Substitutions in a nanobody against a DUF3800 protein

The target was a DUF3800 domain-containing protein from Rhizobiaceae: MSSNYPAYVLGYHGCDKAVGMAALTGASPLLPSEKAYDWLGSGIYFWENDPERALEWATLKAESGAYKEPFVLGAIIDLGNCLDLITRKYVPLIQTSYRMLKSQIEATGGKMPVNSDAKGDKNSDKLVRKLDCAVINYVHEIAKEAALPAFDTVRGLFPEGNEIYDGARFHERTHTQIAVRNDPCIKGFFLPRGETPALTSPVSP

The starting nanobody, numbered sequentially along its chain, was: QLQLVESGGGLVQAGGSMRLSCAASRNIAAFFMGWHRQAPGKQRELVAKIFVRYPEYADSVKGRFTISRDNTKNTVYLQMNSLKVEDTAVYYCAAYDFIPSPTYWGQGTQVTVSS

This is the structural model for those sequences.
């Protein structure tokens, strides 16, 4: 049965508090990532239904000095026309786009980008995803050439971390990410619950 | 629905050439389009497929066959050169709706290569 209502999902954006509050209040928008190694290509990134992973990210960035104060911003996302890599529907499109990109780059004497590990990572998570970024960004060019409707979002499952037991195919930090390419698909922002600081009241029994 | 109708088959001598056409009932720009063939007593096999401008070929036909498409005519072609007796088969046009197996098939056209 087809649904006439959009399938909204909850996304969580780990960021600096000033950035998150500006987006929440409407003072400034979230800016898309244009980094060459963000695996779902250009867009505004969210963890789907995973505020804990978003907080871990923001905390790491604050500890490194990149963020002044860690923050998690919630978003209500209409996936719209989603390049959904969790299902098999778009596997042929992705595969063909890879082959076309490879052929084009090699014809000019260039080398394909590679996915690689971050410095010090022993798990081979390939956190630096230059290959995937290039391929996903190229899919949008191929979709345009094929006169397909533009993709509003890209969604993927990222296996991350150690096996949860010896020989497992489950990994301890596996998560789903969404890259939003069409800003109106973000229907609103919210402050996730559970971020209230502990306060002591002066009221004594 | 997408309907596919093949034409251009027939009898040809070995070493000869033949062009197959596949007319589609509507716009094919967003589809993977392909040609499959089935020789008597054998399973149907992929011969060539094309998406946008990227063709792929079975090893047995590389260098001899060329797949192309004309989206303004909703038509896919298979140019077959240097034909061999082993190329004798019913040739089927196919379209893929982004799944591994073809979603739509034509009824086929016979190609017979005589020695």

All structures and binding changes described here are computational predictions, not experimental observations.

Variant 1. F32Y+R53H+F98Y sharply decreased predicted affinity. In the starting nanobody, F32 in CDR1 rested on the target's P92 and T96, and F98 in CDR3 on the target's K89, L93 and L148. R53 in CDR2 lay against target M100, hydrogen-bonded to Y138 and formed a salt bridge with E145. The variant could not be placed reliably on the target, and no single substitution could be blamed from this result alone.

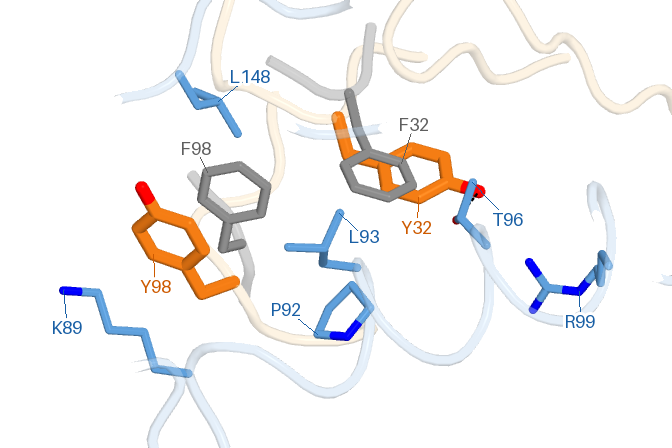
F98Y and F32Y near target K89, P92, L93, T96 and L148, with old side chains in gray, new ones in orange and target residues in blue. Each close-up shows one of several predicted models, with close polar atoms joined by dashes; the description keeps to bonds found in a majority of the models.

Variant 2. With A30Y+R53F+Y54R, the nanobody was far less likely to bind, by the model. Its A30 had touched target L148, and its Y54 had covered target T96, R99 and M100. No dependable structure emerged, but phenylalanine cannot make R53's polar bonds, and an arginine at 54 may have been repelled by target R99.

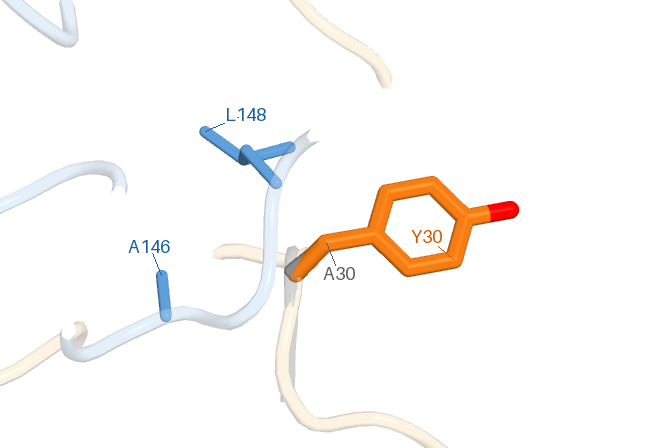
A30Y, overlaid on the parent's pose, near target A146 and L148.

Variant 3. R53H alone caused a large drop in predicted affinity. The binding geometry was uncertain, though histidine was probably too short to reach target Y138 and E145 as arginine had. This substitution could have been enough to account for the loss in variant 1.

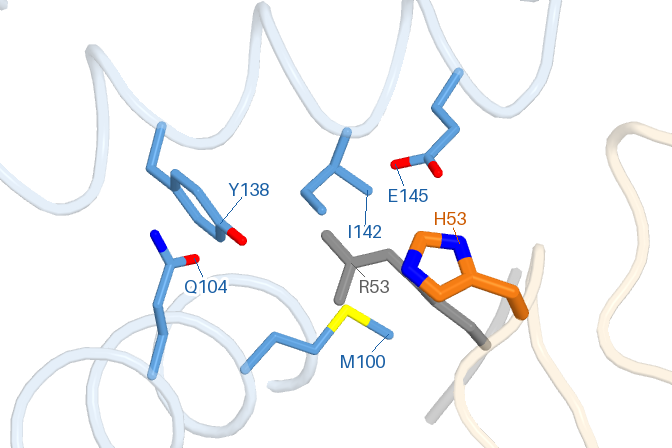
R53H among target M100, Y138 and E145.

Variant 4. F32E lowered predicted affinity. It replaced the ring that lay on target P92 and T96 with a carboxylate, and left no convincing pose. A charged group is costly to pull out of water, and neither target residue offered an opposite charge in return.

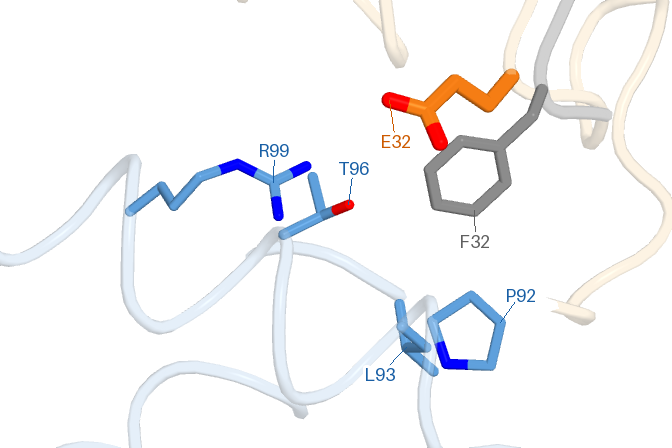
F32E beside target P92, L93 and T96.

Variant 5. A29I+Y54L+F98Y made binding less likely in the model. The nanobody's A29 had only grazed target A146, whereas Y54 and F98 had been well seated, around target M100 and L93 respectively. Without a trustworthy structure, the contacts could not explain the decline.

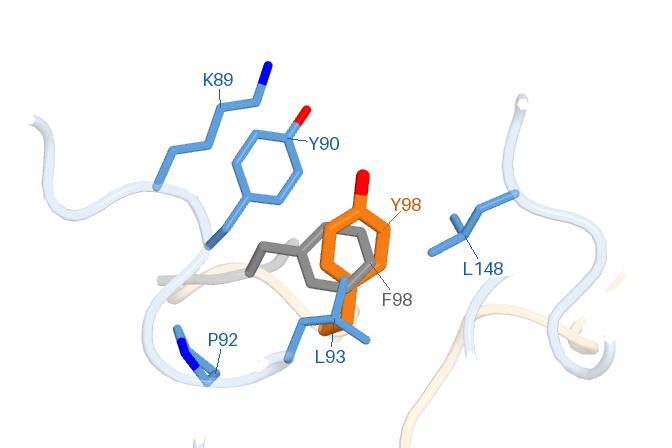
F98Y near target K89, L93 and L148.

Variant 6. After R53K, predicted affinity decreased. Lysine kept the positive charge that had paired with target E145, so charge alone was apparently insufficient. Its placement was unresolved, but it lacks the broad, flat end with which arginine can both pack and donate hydrogen bonds.

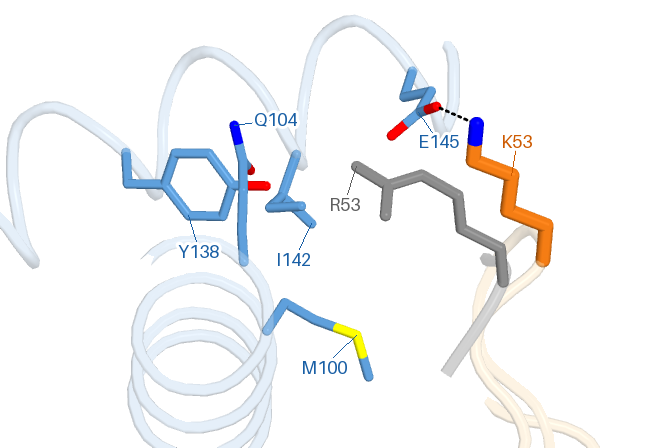
R53K with target M100, Y138 and E145.

Variant 7. A30S increased predicted affinity, and this variant became the parent sequence. Serine sat against target L148 just as alanine had, so the contacts gave no clear reason. A small side chain with a hydroxyl may simply have suited this part of CDR1, next to a target loop.

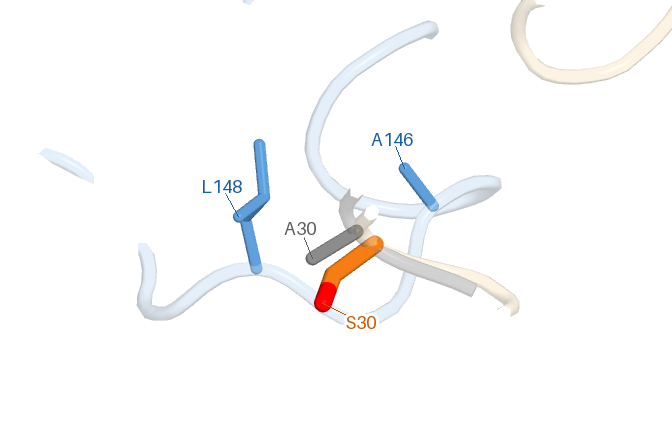
A30S next to target A146 and L148.

Variant 8. F51V left the nanobody much less likely to bind, according to the model. F51 in CDR2 had spanned target L93, T96, I142 and A146, a largely nonpolar patch formed by two helical stretches. The variant found no well-defined pose, plausibly because valine was too small to fill that space.

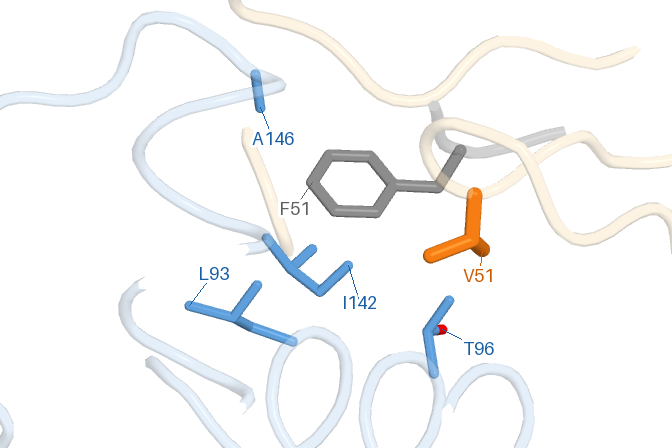
F51V, overlaid on the parent's pose, with target L93, T96, I142 and A146.

Variant 9. A29I raised predicted affinity and joined A30S in the parent sequence. Where alanine had only brushed target A146, isoleucine settled against both A146 and A147, probably burying more nonpolar surface. The same substitution had been part of variant 5, where its companions may have masked a benefit.

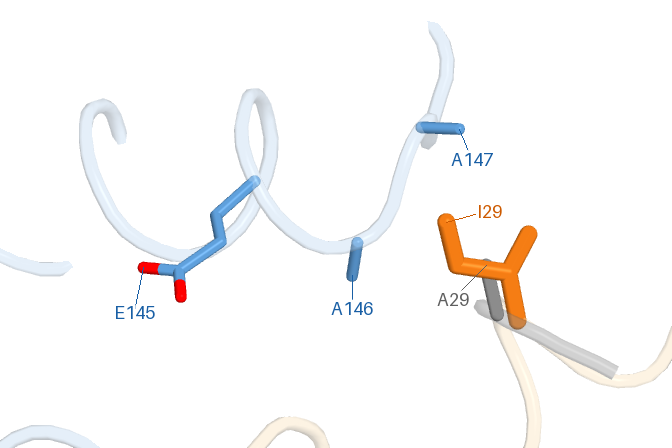
A29I beside target E145, A146 and A147.

Variant 10. F31Y+Y54L+P55A left predicted affinity essentially unchanged and was not kept. Nanobody positions 31 and 55 had no consistent contact with the target before or after. Leucine at 54 met target T96, R99 and M100 as tyrosine had, suggesting that this position needed hydrophobic bulk more than a ring or a hydroxyl.

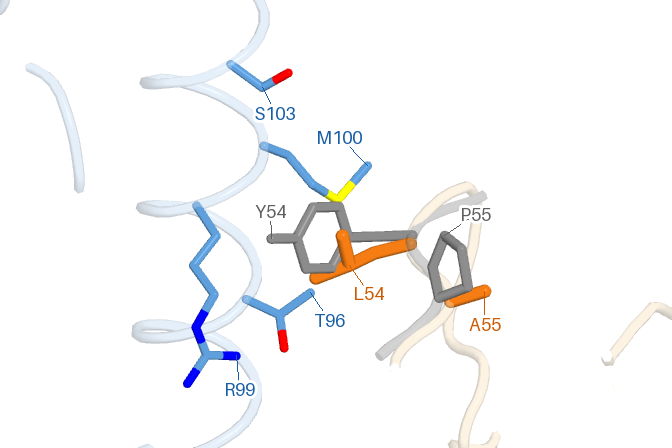
Y54L and P55A near target T96, R99 and M100.

Variant 11. F32E, now made in the updated parent sequence, again decreased predicted affinity. Phenylalanine had covered target P92, L93 and T96, while glutamate held no lasting contact. The disturbance spread to CDR2: R53 lost target M100 and its hydrogen bond to Y138, Y54 lost target T96, and K49 came near the target's like-charged R99. The ring at 32 therefore seemed to help seat the neighboring loop too.

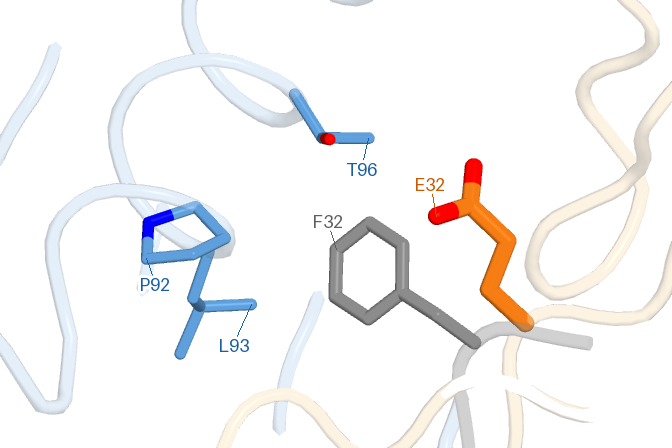
F32E with target P92, L93 and T96.

Variant 12. With S101T, the model rated binding less likely. Neither serine nor threonine at this CDR3 position steadily touched the target, so the contacts did not explain the result. The branched side chain might have altered the loop's preferred shape.

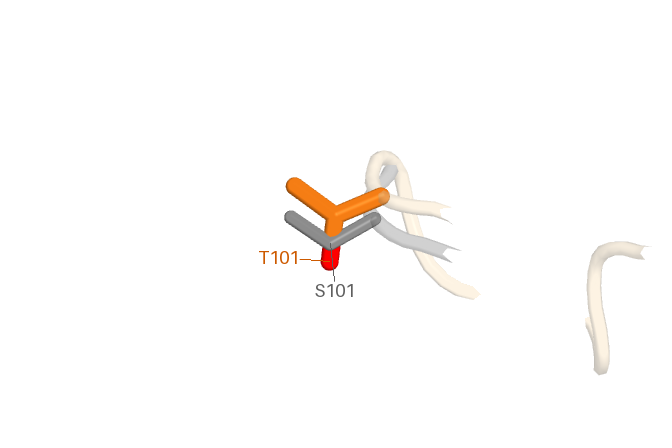
S101T, with no target residue close enough to draw.

Variant 13. Y96F made no appreciable difference to predicted affinity, and the parent sequence kept its tyrosine. Without the hydroxyl, this CDR3 ring gained a contact with target P92 where it had previously had no stable partner. An added contact did not necessarily mean a better design.

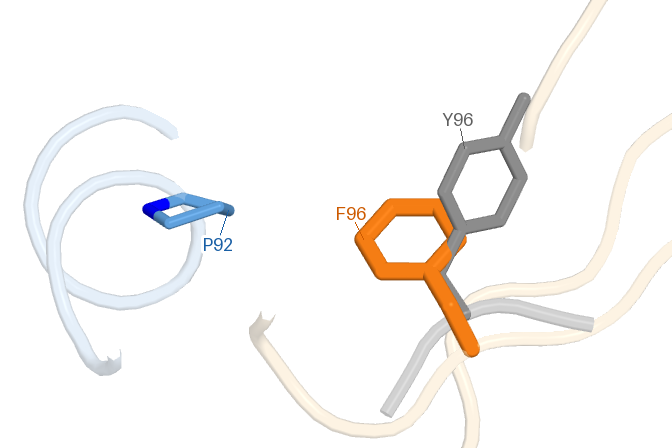
Y96F next to target P92.

Variant 14. I29Y+S30Q+Y54F brought a steep fall in predicted affinity. In CDR1, Y29 kept target A147 but lost A146, and Q30 only skimmed target A146 and L148. In CDR2, F54 retained tyrosine's contacts, although R53 lost its hydrogen bond to target Y138. The larger CDR1 side chains may have fitted poorly, but none of these substitutions was tested alone.

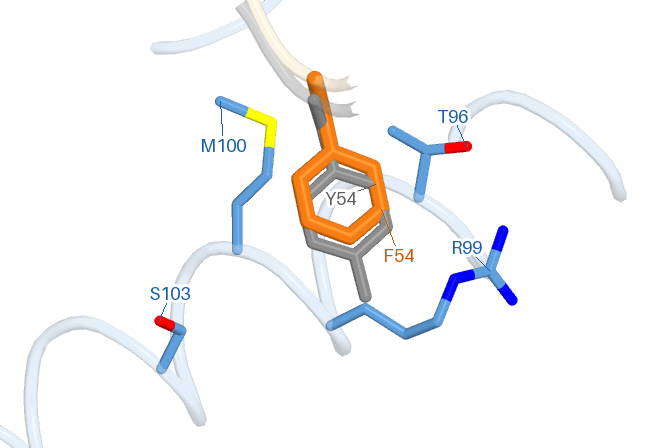
Y54F near target T96, R99 and M100.

Variant 15. V52N made binding far less likely, by the model. This CDR2 valine had nestled against target E145 and A146, and the variant could not be positioned with confidence. Asparagine is similar in size, so the likelier problem was a polar amide in a snug spot, or a change in loop shape.

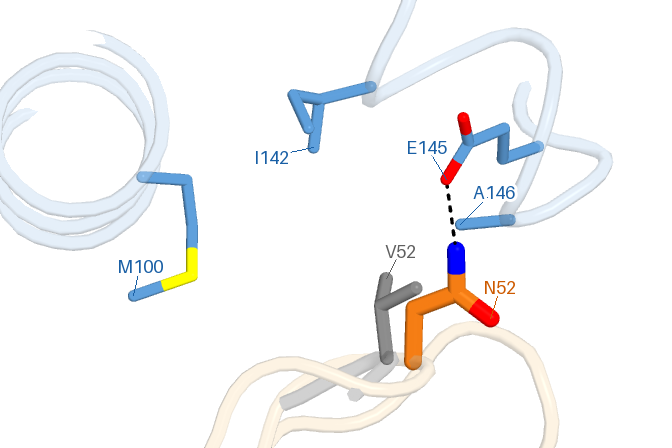
V52N beside target I142, E145 and A146.

Variant 16. F32H greatly decreased predicted affinity. Histidine stayed on target P92 and even hydrogen-bonded to T96, but lost phenylalanine's contact with L93. Together with F32E, this suggested that nonpolar coverage mattered more here than an extra polar bond.

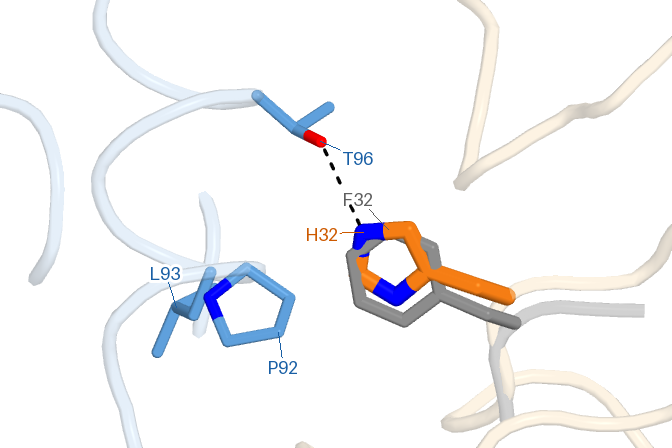
F32H with target P92, L93 and T96.

Variant 17. I29L+R53W+Y54F increased predicted affinity, and all three substitutions were kept. L29 held target A146 but not A147, and F54 held target R99 and M100 but not T96. W53 gave up arginine's salt bridge and its bond to target Y138, instead lying against M100 and Q104 and hydrogen-bonding to E145. The gain came despite the nanobody's K49 approaching target R99. Tryptophan, like arginine, offers a large, flat group that donates a hydrogen bond, which may be why it fitted, although its own contribution was not isolated.

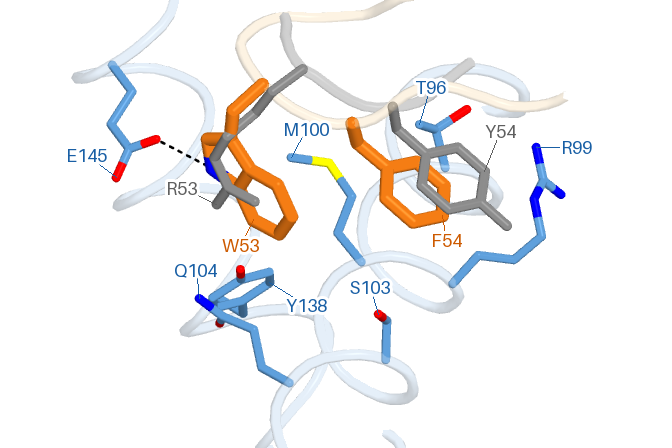
R53W and Y54F among target R99, M100, Q104, Y138 and E145.

The best design overall was variant 17, carrying A29L+A30S+R53W+Y54F relative to the start. Its predicted affinity was far higher than the starting nanobody's, and its interface was modelled with moderate confidence.

Its sequence was: QLQLVESGGGLVQAGGSMRLSCAASRNILSFFMGWHRQAPGKQRELVAKIFVWFPEYADSVKGRFTISRDNTKNTVYLQMNSLKVEDTAVYYCAAYDFIPSPTYWGQGTQVTVSS

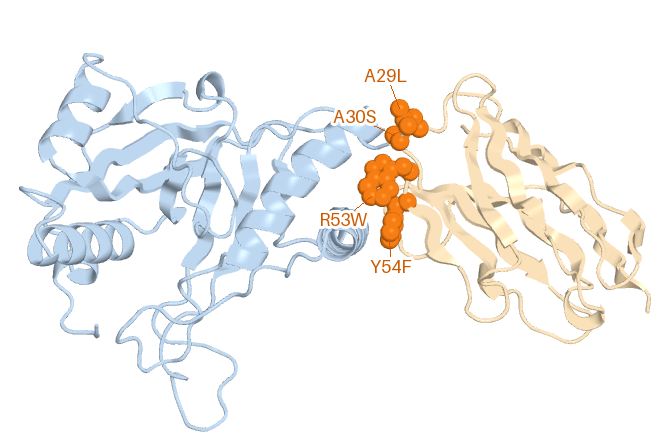
The final complex, with the target in pale blue, the nanobody in pale orange and the side chains that differ from the start as orange spheres.

Against this target, the predictions favored a mostly hydrophobic interface centered on CDR2. They favored a large nonpolar ring at nanobody position 51, across target L93, T96, I142 and A146, and a compact nonpolar residue at 52, against A146. Position 53 did best with arginine or, in the final combination, tryptophan, each able to lie on target M100 while bonding to E145. Position 54 was more forgiving, with tyrosine, leucine and phenylalanine all reaching target R99 and M100.

In CDR1, the model preferred a branched aliphatic residue at 29 by target A146, a small serine at 30 by target L148, and phenylalanine at 32 over target T96. The nanobody's E56, salt-bridged to target R99, and its F98, on target L93 and L148, completed the interface, though E56 was never varied and F98 never alone. The predictions argued against charged or polar residues at 32, shrinking 51, asparagine at 52, histidine or lysine at 53, threonine at 101 and, more tentatively, enlarging 29 and 30 together.